Target, a nicotinamidase from Chlamydiota: MKALLIVDMENDFMPTGRLGVAGADEIIPIINHLSEQFSIVLACLDFHPKNHVSFASNHPGRKIGDVIEIGGIKQILWPEHCIENAYGSEIVKGLRKEKIAAYFYKGWDPEIDSYSAFFDNARKKDTGLQKYLRSKGITEIYLAGIATEYCVLYSALDAIELGFSAFVIEDACRAINLHPDDEKKALASMKEKGVIITNSLQVEQSL

Starting nanobody, numbered sequentially along its chain: EVQLVESGGGVVQPGGSLRLSCVASRIDFDTYMMAWYRQTPGNQRDWLATIIGDDYLSYADSVKGRFTVSRDNAKNTVYLQMNSLRPEDTALYYCRDLSLNYWGQGTLVTVSS

None of these binders has been made or assayed; all structures and binding effects are computed predictions.

## Variant 1: I52H/L98F/S99F

In the starting baseline, Ile52 in CDR2 rests against target Trp108. In CDR3, Leu98 contacts target Tyr105, and Ser99 pairs its backbone with target Tyr103. Predicted binding is reduced. His52 hydrogen-bonds to target Glu84 and the phenylalanines reach target Phe47, Phe104 and Tyr132, but the binder shifts, losing the hydrogen bonds from position 98 to Tyr105 and from its Tyr56 to Glu84. The added bulk may disturb the fit.

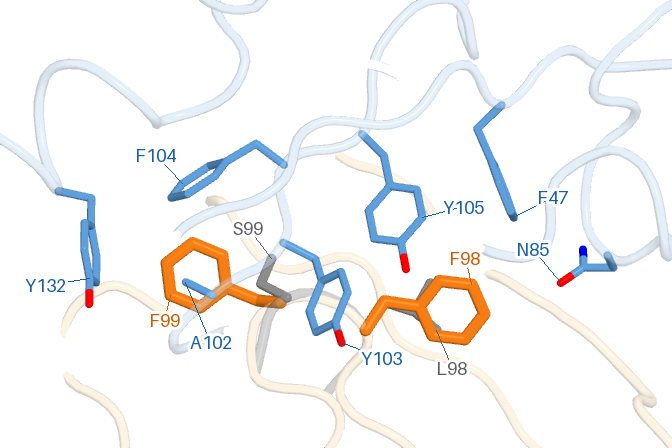
S99F and L98F near target Phe47, Phe104, Tyr105 and Tyr132, with old side chains gray, new ones orange and target residues blue. Dashes in these pictures mark polar contacts in a single prediction; the text goes by what most predictions agree on, which may be fewer bonds.

## Variant 2: I52V/Y56R/L98I

Alongside Ile52 and Leu98, this variant changes CDR2 Tyr56, which hydrogen-bonds to target Glu84 and lies against Trp108 and Pro110. Predicted binding is much weaker. No reliable complex emerges, so the contacts cannot be read, though losing the aromatic ring is a plausible contributor.

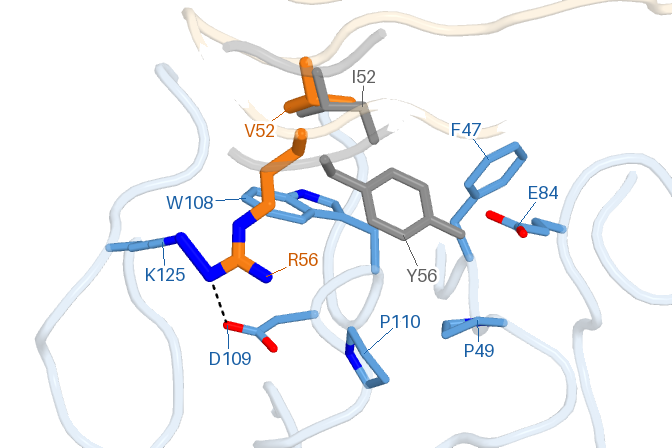
Y56R and I52V near target Glu84, Trp108 and Pro110.

## Variant 3: I52L/Y56N/S99I

These mutations alter both CDR2 residues touching target Trp108, and the serine paired with target Tyr103. The calculation strongly disfavors the combination. Again the binder has no dependable placement. Both this variant and the last replace Ile52 and Tyr56, which casts suspicion on them without isolating either.

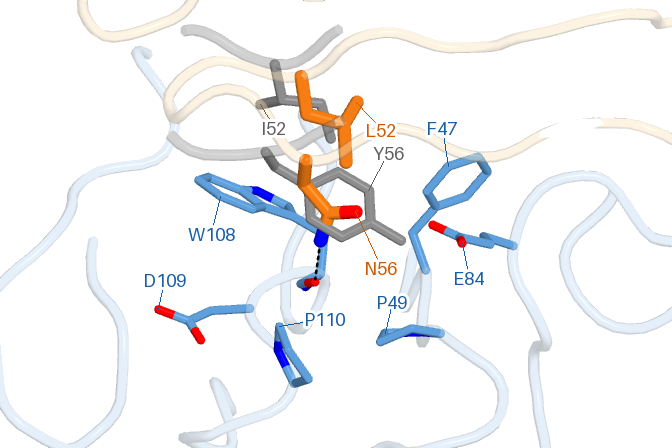
Y56N and I52L near target Glu84, Trp108 and Pro110.

## Variant 4: D30N

Asp30 in CDR1 only grazes target Lys131. Its neutral counterpart comes out behind in the prediction. Asn30 has no persistent contact, and binder Leu100 leaves target Ala102. Because the two side chains are similar in shape, lost attraction to the lysine is a likely explanation.

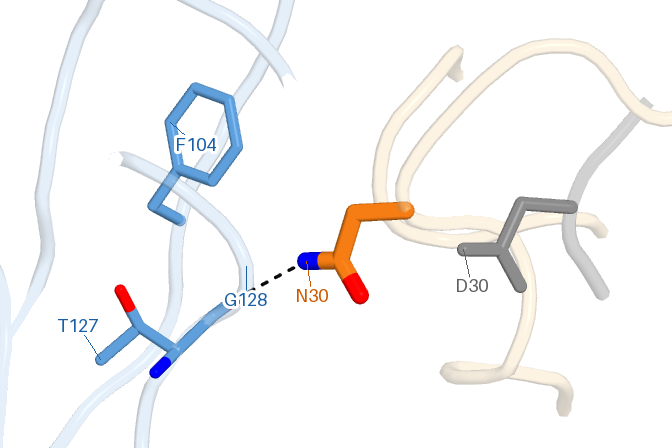
D30N near target Phe104, Thr127 and Gly128, with the old binder superimposed on the new model.

## Variant 5: L98M

Binder Leu98 lies against Tyr105, on a target strand, and shares a backbone hydrogen bond with it. With methionine, predicted binding is improved. Met98 keeps both interactions and reaches target Phe47, as binder Met33 now does, although Leu100 leaves target Ala102. A flexible, unbranched side chain probably settles more easily against these aromatic rings. L98M enters the baseline.

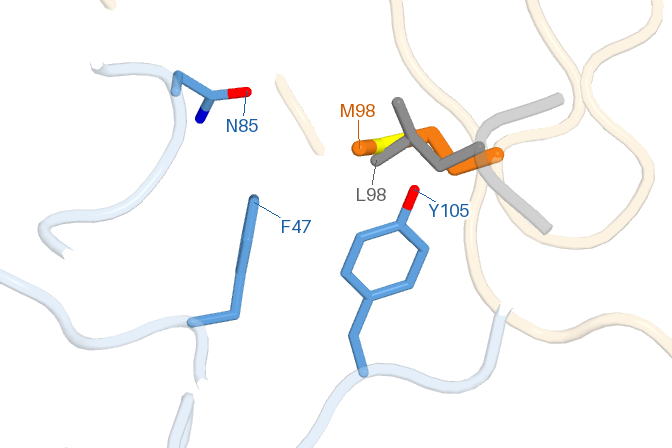
L98M beside target Phe47 and Tyr105.

## Variant 6: Y56L

Binder Tyr56 hydrogen-bonds to target Glu84 and covers Trp108 and Pro110. Leucine here is predicted to be damaging. Leu56 retains only the Trp108 contact. This single mutation suggests that hydrophobicity is not enough, and that the tyrosine's broad ring, its hydroxyl or both suit these target loops.

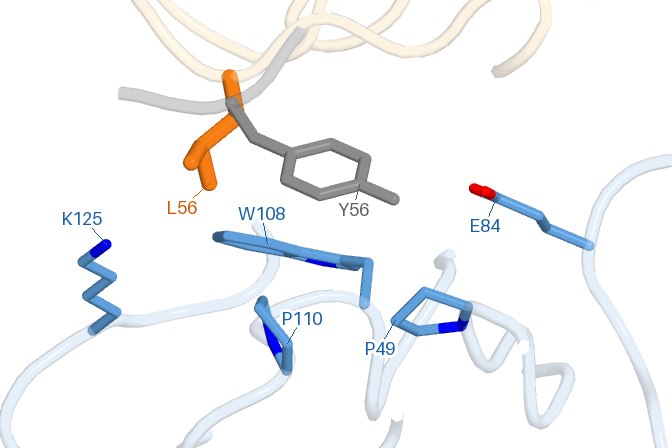
Y56L near target Glu84, Trp108 and Pro110.

## Variant 7: D30K

In the current baseline, binder Asp30 forms a salt bridge with target Lys131. When its charge is reversed, predicted binding is weaker. Lys30 finds no lasting partner, and binder Ser99 loses a hydrogen bond to the backbone of target Tyr103. Together with D30N, this points to a preference for negative charge at position 30.

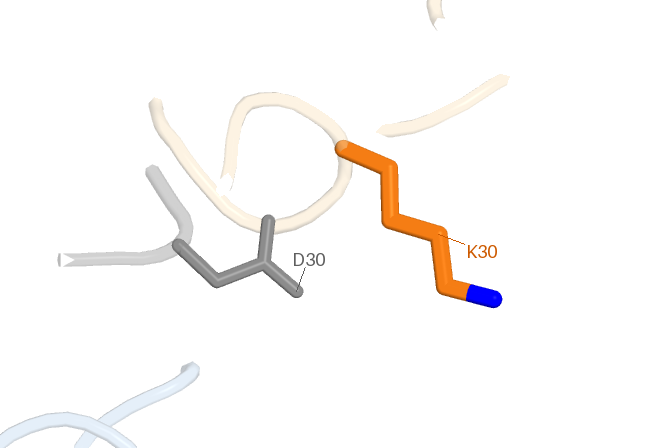
D30K, with the old binder superimposed on the new model and no target residue near enough to draw.

## Variant 8: S58Y

Ser58 in CDR2 hydrogen-bonds to target Glu84. The tyrosine variant falls far behind in the prediction. Tyr58 instead meets target Trp108, Asp109 and Lys125, and the binder moves: its Tyr56 loses the bond to Glu84, and its Met33 and Trp47 leave target Phe47 and Asn85. The rigid ring probably cannot fit where serine sat, so its new contacts come at the expense of the original arrangement.

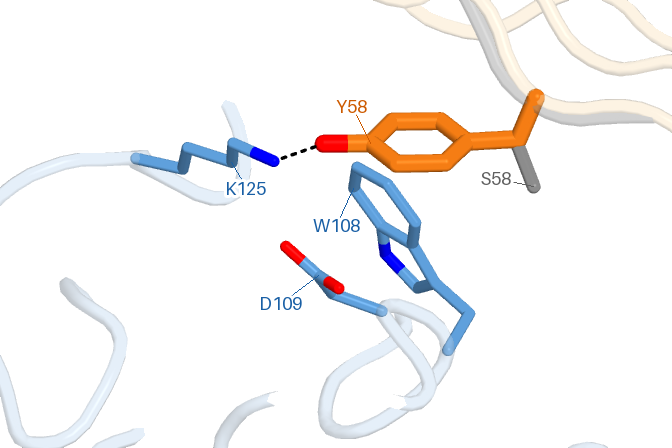
S58Y near target Trp108, Asp109 and Lys125, with the old binder superimposed on the new model.

## Variant 9: N101R

Asn101 in CDR3 rests on target Tyr103. Arginine is predicted to be tolerated, leaving binding essentially unchanged. Arg101 keeps that contact and adds a hydrogen bond to target Tyr105, while binder Met98 loses target Phe47. The gains and losses may cancel, and the baseline keeps asparagine.

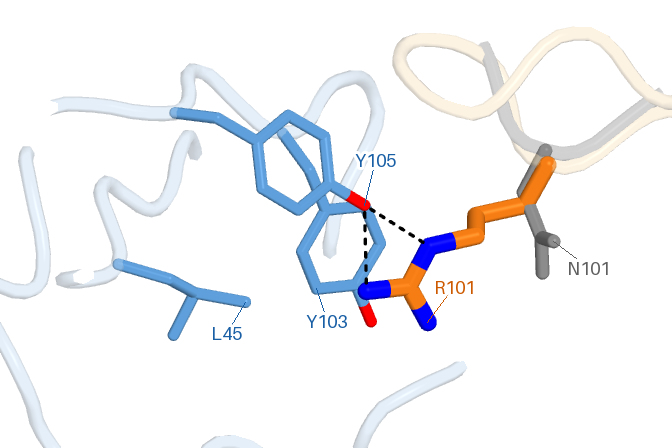
N101R beside target Tyr103 and Tyr105.

## Variant 10: S58R/S99N/N101R

Binder Ser58 hydrogen-bonds to target Glu84, Ser99 bonds to the backbone of Tyr103, and Asn101 leans on that same tyrosine. The combination is predicted to be advantageous. Arg58 forms a salt bridge with Glu84, Asn99 preserves the backbone bonds, and Arg101 reaches target Tyr105. Binder Tyr32 gains hydrogen bonds to target Asp126, while Tyr56 gives up its bond to Glu84.

Since N101R alone was neutral, the benefit probably involves the other mutations. The new charge pair is an appealing explanation, but it is not isolated. All three mutations join the baseline.

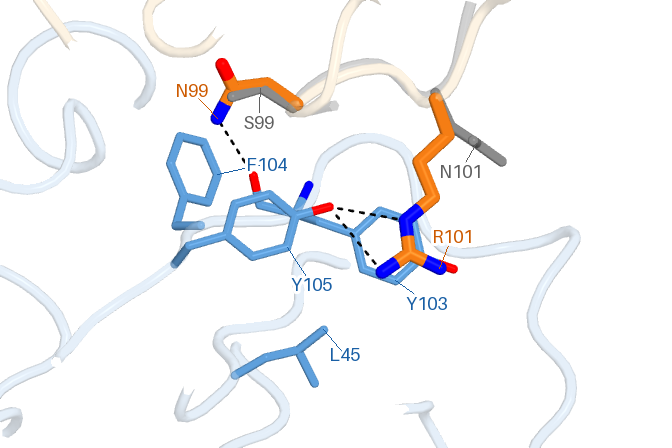
S99N and N101R along target Tyr103, Phe104 and Tyr105.

## Variant 11: Y32L/I52T/R101N

Tyr32 in CDR1 hydrogen-bonds to target Asp126 and lies along Thr127 and Gly128. Binder Ile52 touches target Trp108, and Arg101 spans Tyr103 and Tyr105. This variant is disfavored by the calculation. Thr52 still meets Trp108, but Leu32 makes no stable contact and Asn101 lacks the bond to Tyr105. Given the earlier neutral exchange at 101, losing Tyr32 is a reasonable suspect.

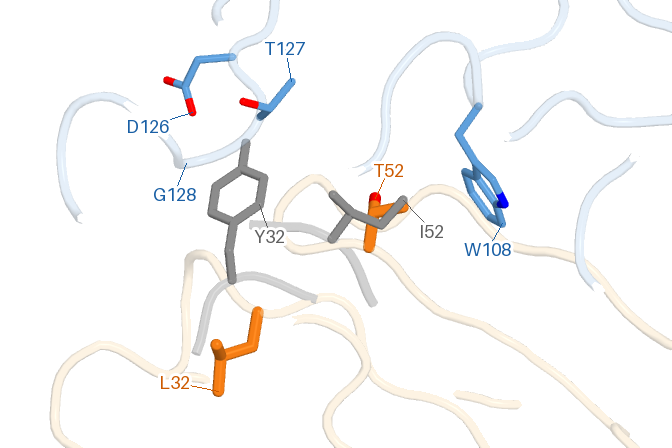
Y32L and I52T near target Trp108, Asp126, Thr127 and Gly128.

## Variant 12: Y32F/N99L/L100P

Binder Tyr32 bonds to target Asp126, Asn99 pairs with Tyr103, and Leu100 brushes Ala101 and Ala102. Predicted binding is sharply reduced, and no trustworthy complex is obtained. Proline restricts the backbone and might distort the neighboring pairing, but the variant also removes polar groups at 32 and 99, so the cause remains open.

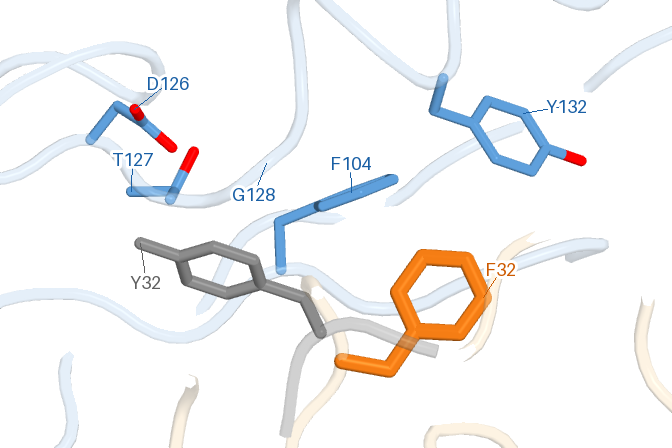
Y32F near target Asp126, Thr127, Gly128 and Tyr132.

## Variant 13: Y56F/R58I/R101Y

Binder Tyr56 now lies against target Trp108 and Asp109, Arg58 pairs with Glu84, and Arg101 bonds to Tyr105. The replacements are predicted to be highly damaging. Phe56, Ile58 and Tyr101 still touch target Trp108, Glu84 and Tyr103, respectively, but the salt bridge and the Tyr105 bond are gone. Placing a nonpolar side chain against a glutamate may be particularly costly.

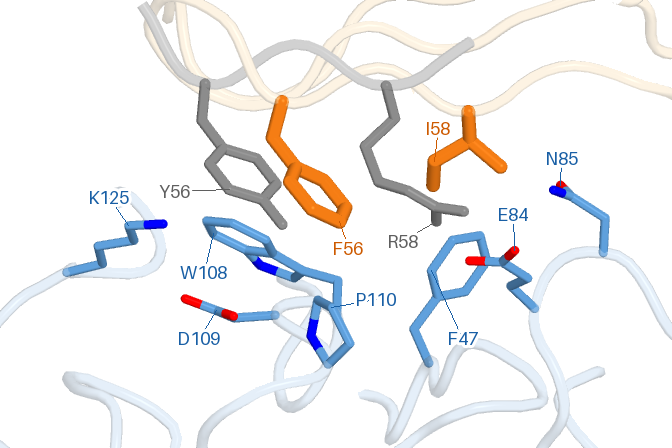
Y56F and R58I near target Glu84, Trp108 and Pro110.

## Variant 14: T31L/I52T/L57I

Neither Thr31 in CDR1 nor Leu57 in CDR2 has a consistent target contact, while Ile52 rests on target Trp108. Predicted binding is stronger. Leu31 lies against Lys131 on a target helix, Thr52 stays on Trp108, and Ile57 skims it. Binder Thr50 also reaches Trp108, and framework Tyr37 meets target Asn85. Binder Tyr32 trades its Asp126 bonds for contact with target Tyr132, so those bonds appear dispensable.

Leucine may suit the hydrocarbon stem of the lysine, and the smaller threonine may let CDR2 settle around the tryptophan, but their contributions cannot be separated. All three mutations are carried forward.

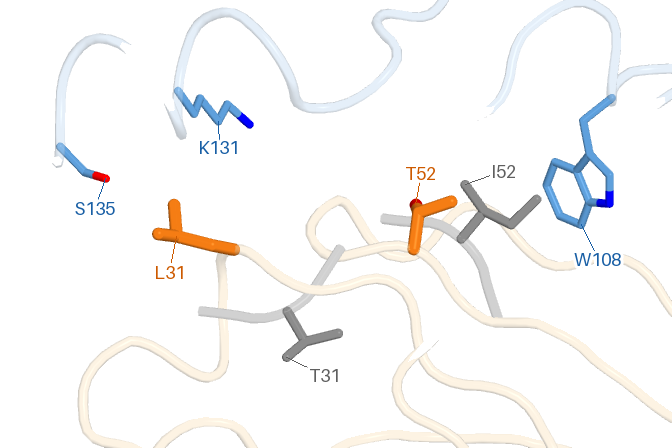
I52T and T31L near target Trp108, Lys131 and Ser135.

## Variant 15: Y32F/R58N/R101K

Binder Tyr32 contacts target Tyr132, and Arg101 engages Tyr103 and Tyr105. Arg58 pairs with target Glu84, touches Pro49 and Trp108, and bonds to the Trp108 backbone. The variant comes out far behind in the prediction. Phe32 and Lys101 keep their predecessors' contacts, whereas Asn58 reaches only Glu84, with a hydrogen bond replacing the salt bridge. Binder Tyr37 and Thr50 also lose their partners. The lost length and charge at 58 are the likeliest cause, though not separately tested.

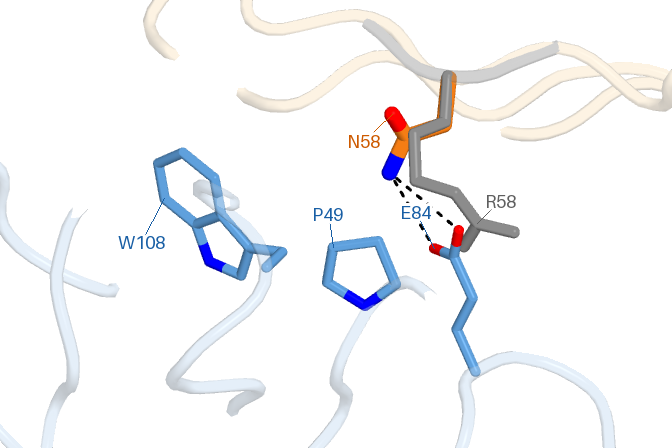
R58N near target Pro49, Glu84 and Trp108, with the old binder superimposed on the new model.

## The resulting design

The best design is variant 14, which carries T31L/I52T/L57I/S58R/L98M/S99N/N101R. Its interface is modelled with confidence, and its predicted binding is far stronger than that of the starting nanobody.

Final sequence: EVQLVESGGGVVQPGGSLRLSCVASRIDFDLYMMAWYRQTPGNQRDWLATITGDDYIRYADSVKGRFTVSRDNAKNTVYLQMNSLRPEDTALYYCRDMNLRYWGQGTLVTVSS

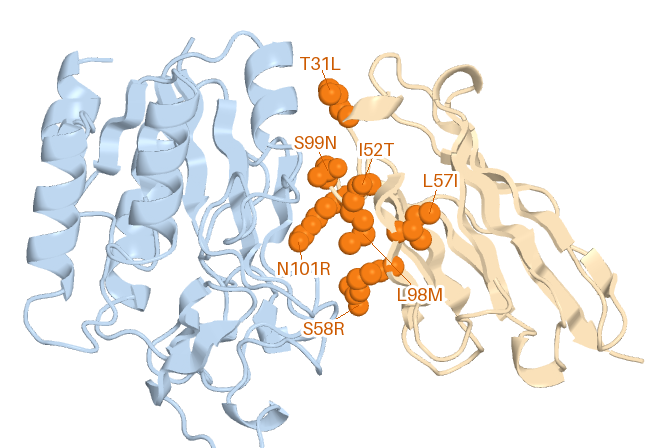
The final complex, with the target pale blue, the binder pale orange and side chains that differ from the start as orange spheres.

## What the predictions favor

Along the target strand containing Tyr103 and Tyr105, the predictions favor a CDR3 that preserves backbone pairing. Flexible, hydrophobic Met98 has the clearest support from a single mutation. A small polar residue, serine or asparagine, suits position 99, while 101 accepts asparagine or arginine.

Around target Glu84 and Trp108, they favor tyrosine at binder position 56 and a long, positive arginine at 58, with Thr50, Thr52 and Met33 also contacting the tryptophan. Near target Lys131 and Tyr132, the preferred CDR1 has an acidic Asp30, a hydrophobic Leu31 and an aromatic Tyr32. In the final model, however, binder Asp54 supplies the salt bridge to Lys131, despite lying near the like-charged target Asp126. The evidence for Leu31, Tyr32, Thr52, Arg58 and Asn99 comes only from combined mutations.

The predictions argue against removing the negative charge at 30, replacing Tyr56 with leucine, or putting tyrosine at 58. More tentatively, they disfavor isoleucine or asparagine at 58, large hydrophobic residues at 99 and proline at 100. Added contacts offer little predicted benefit here when they come with a shift that breaks the existing fit.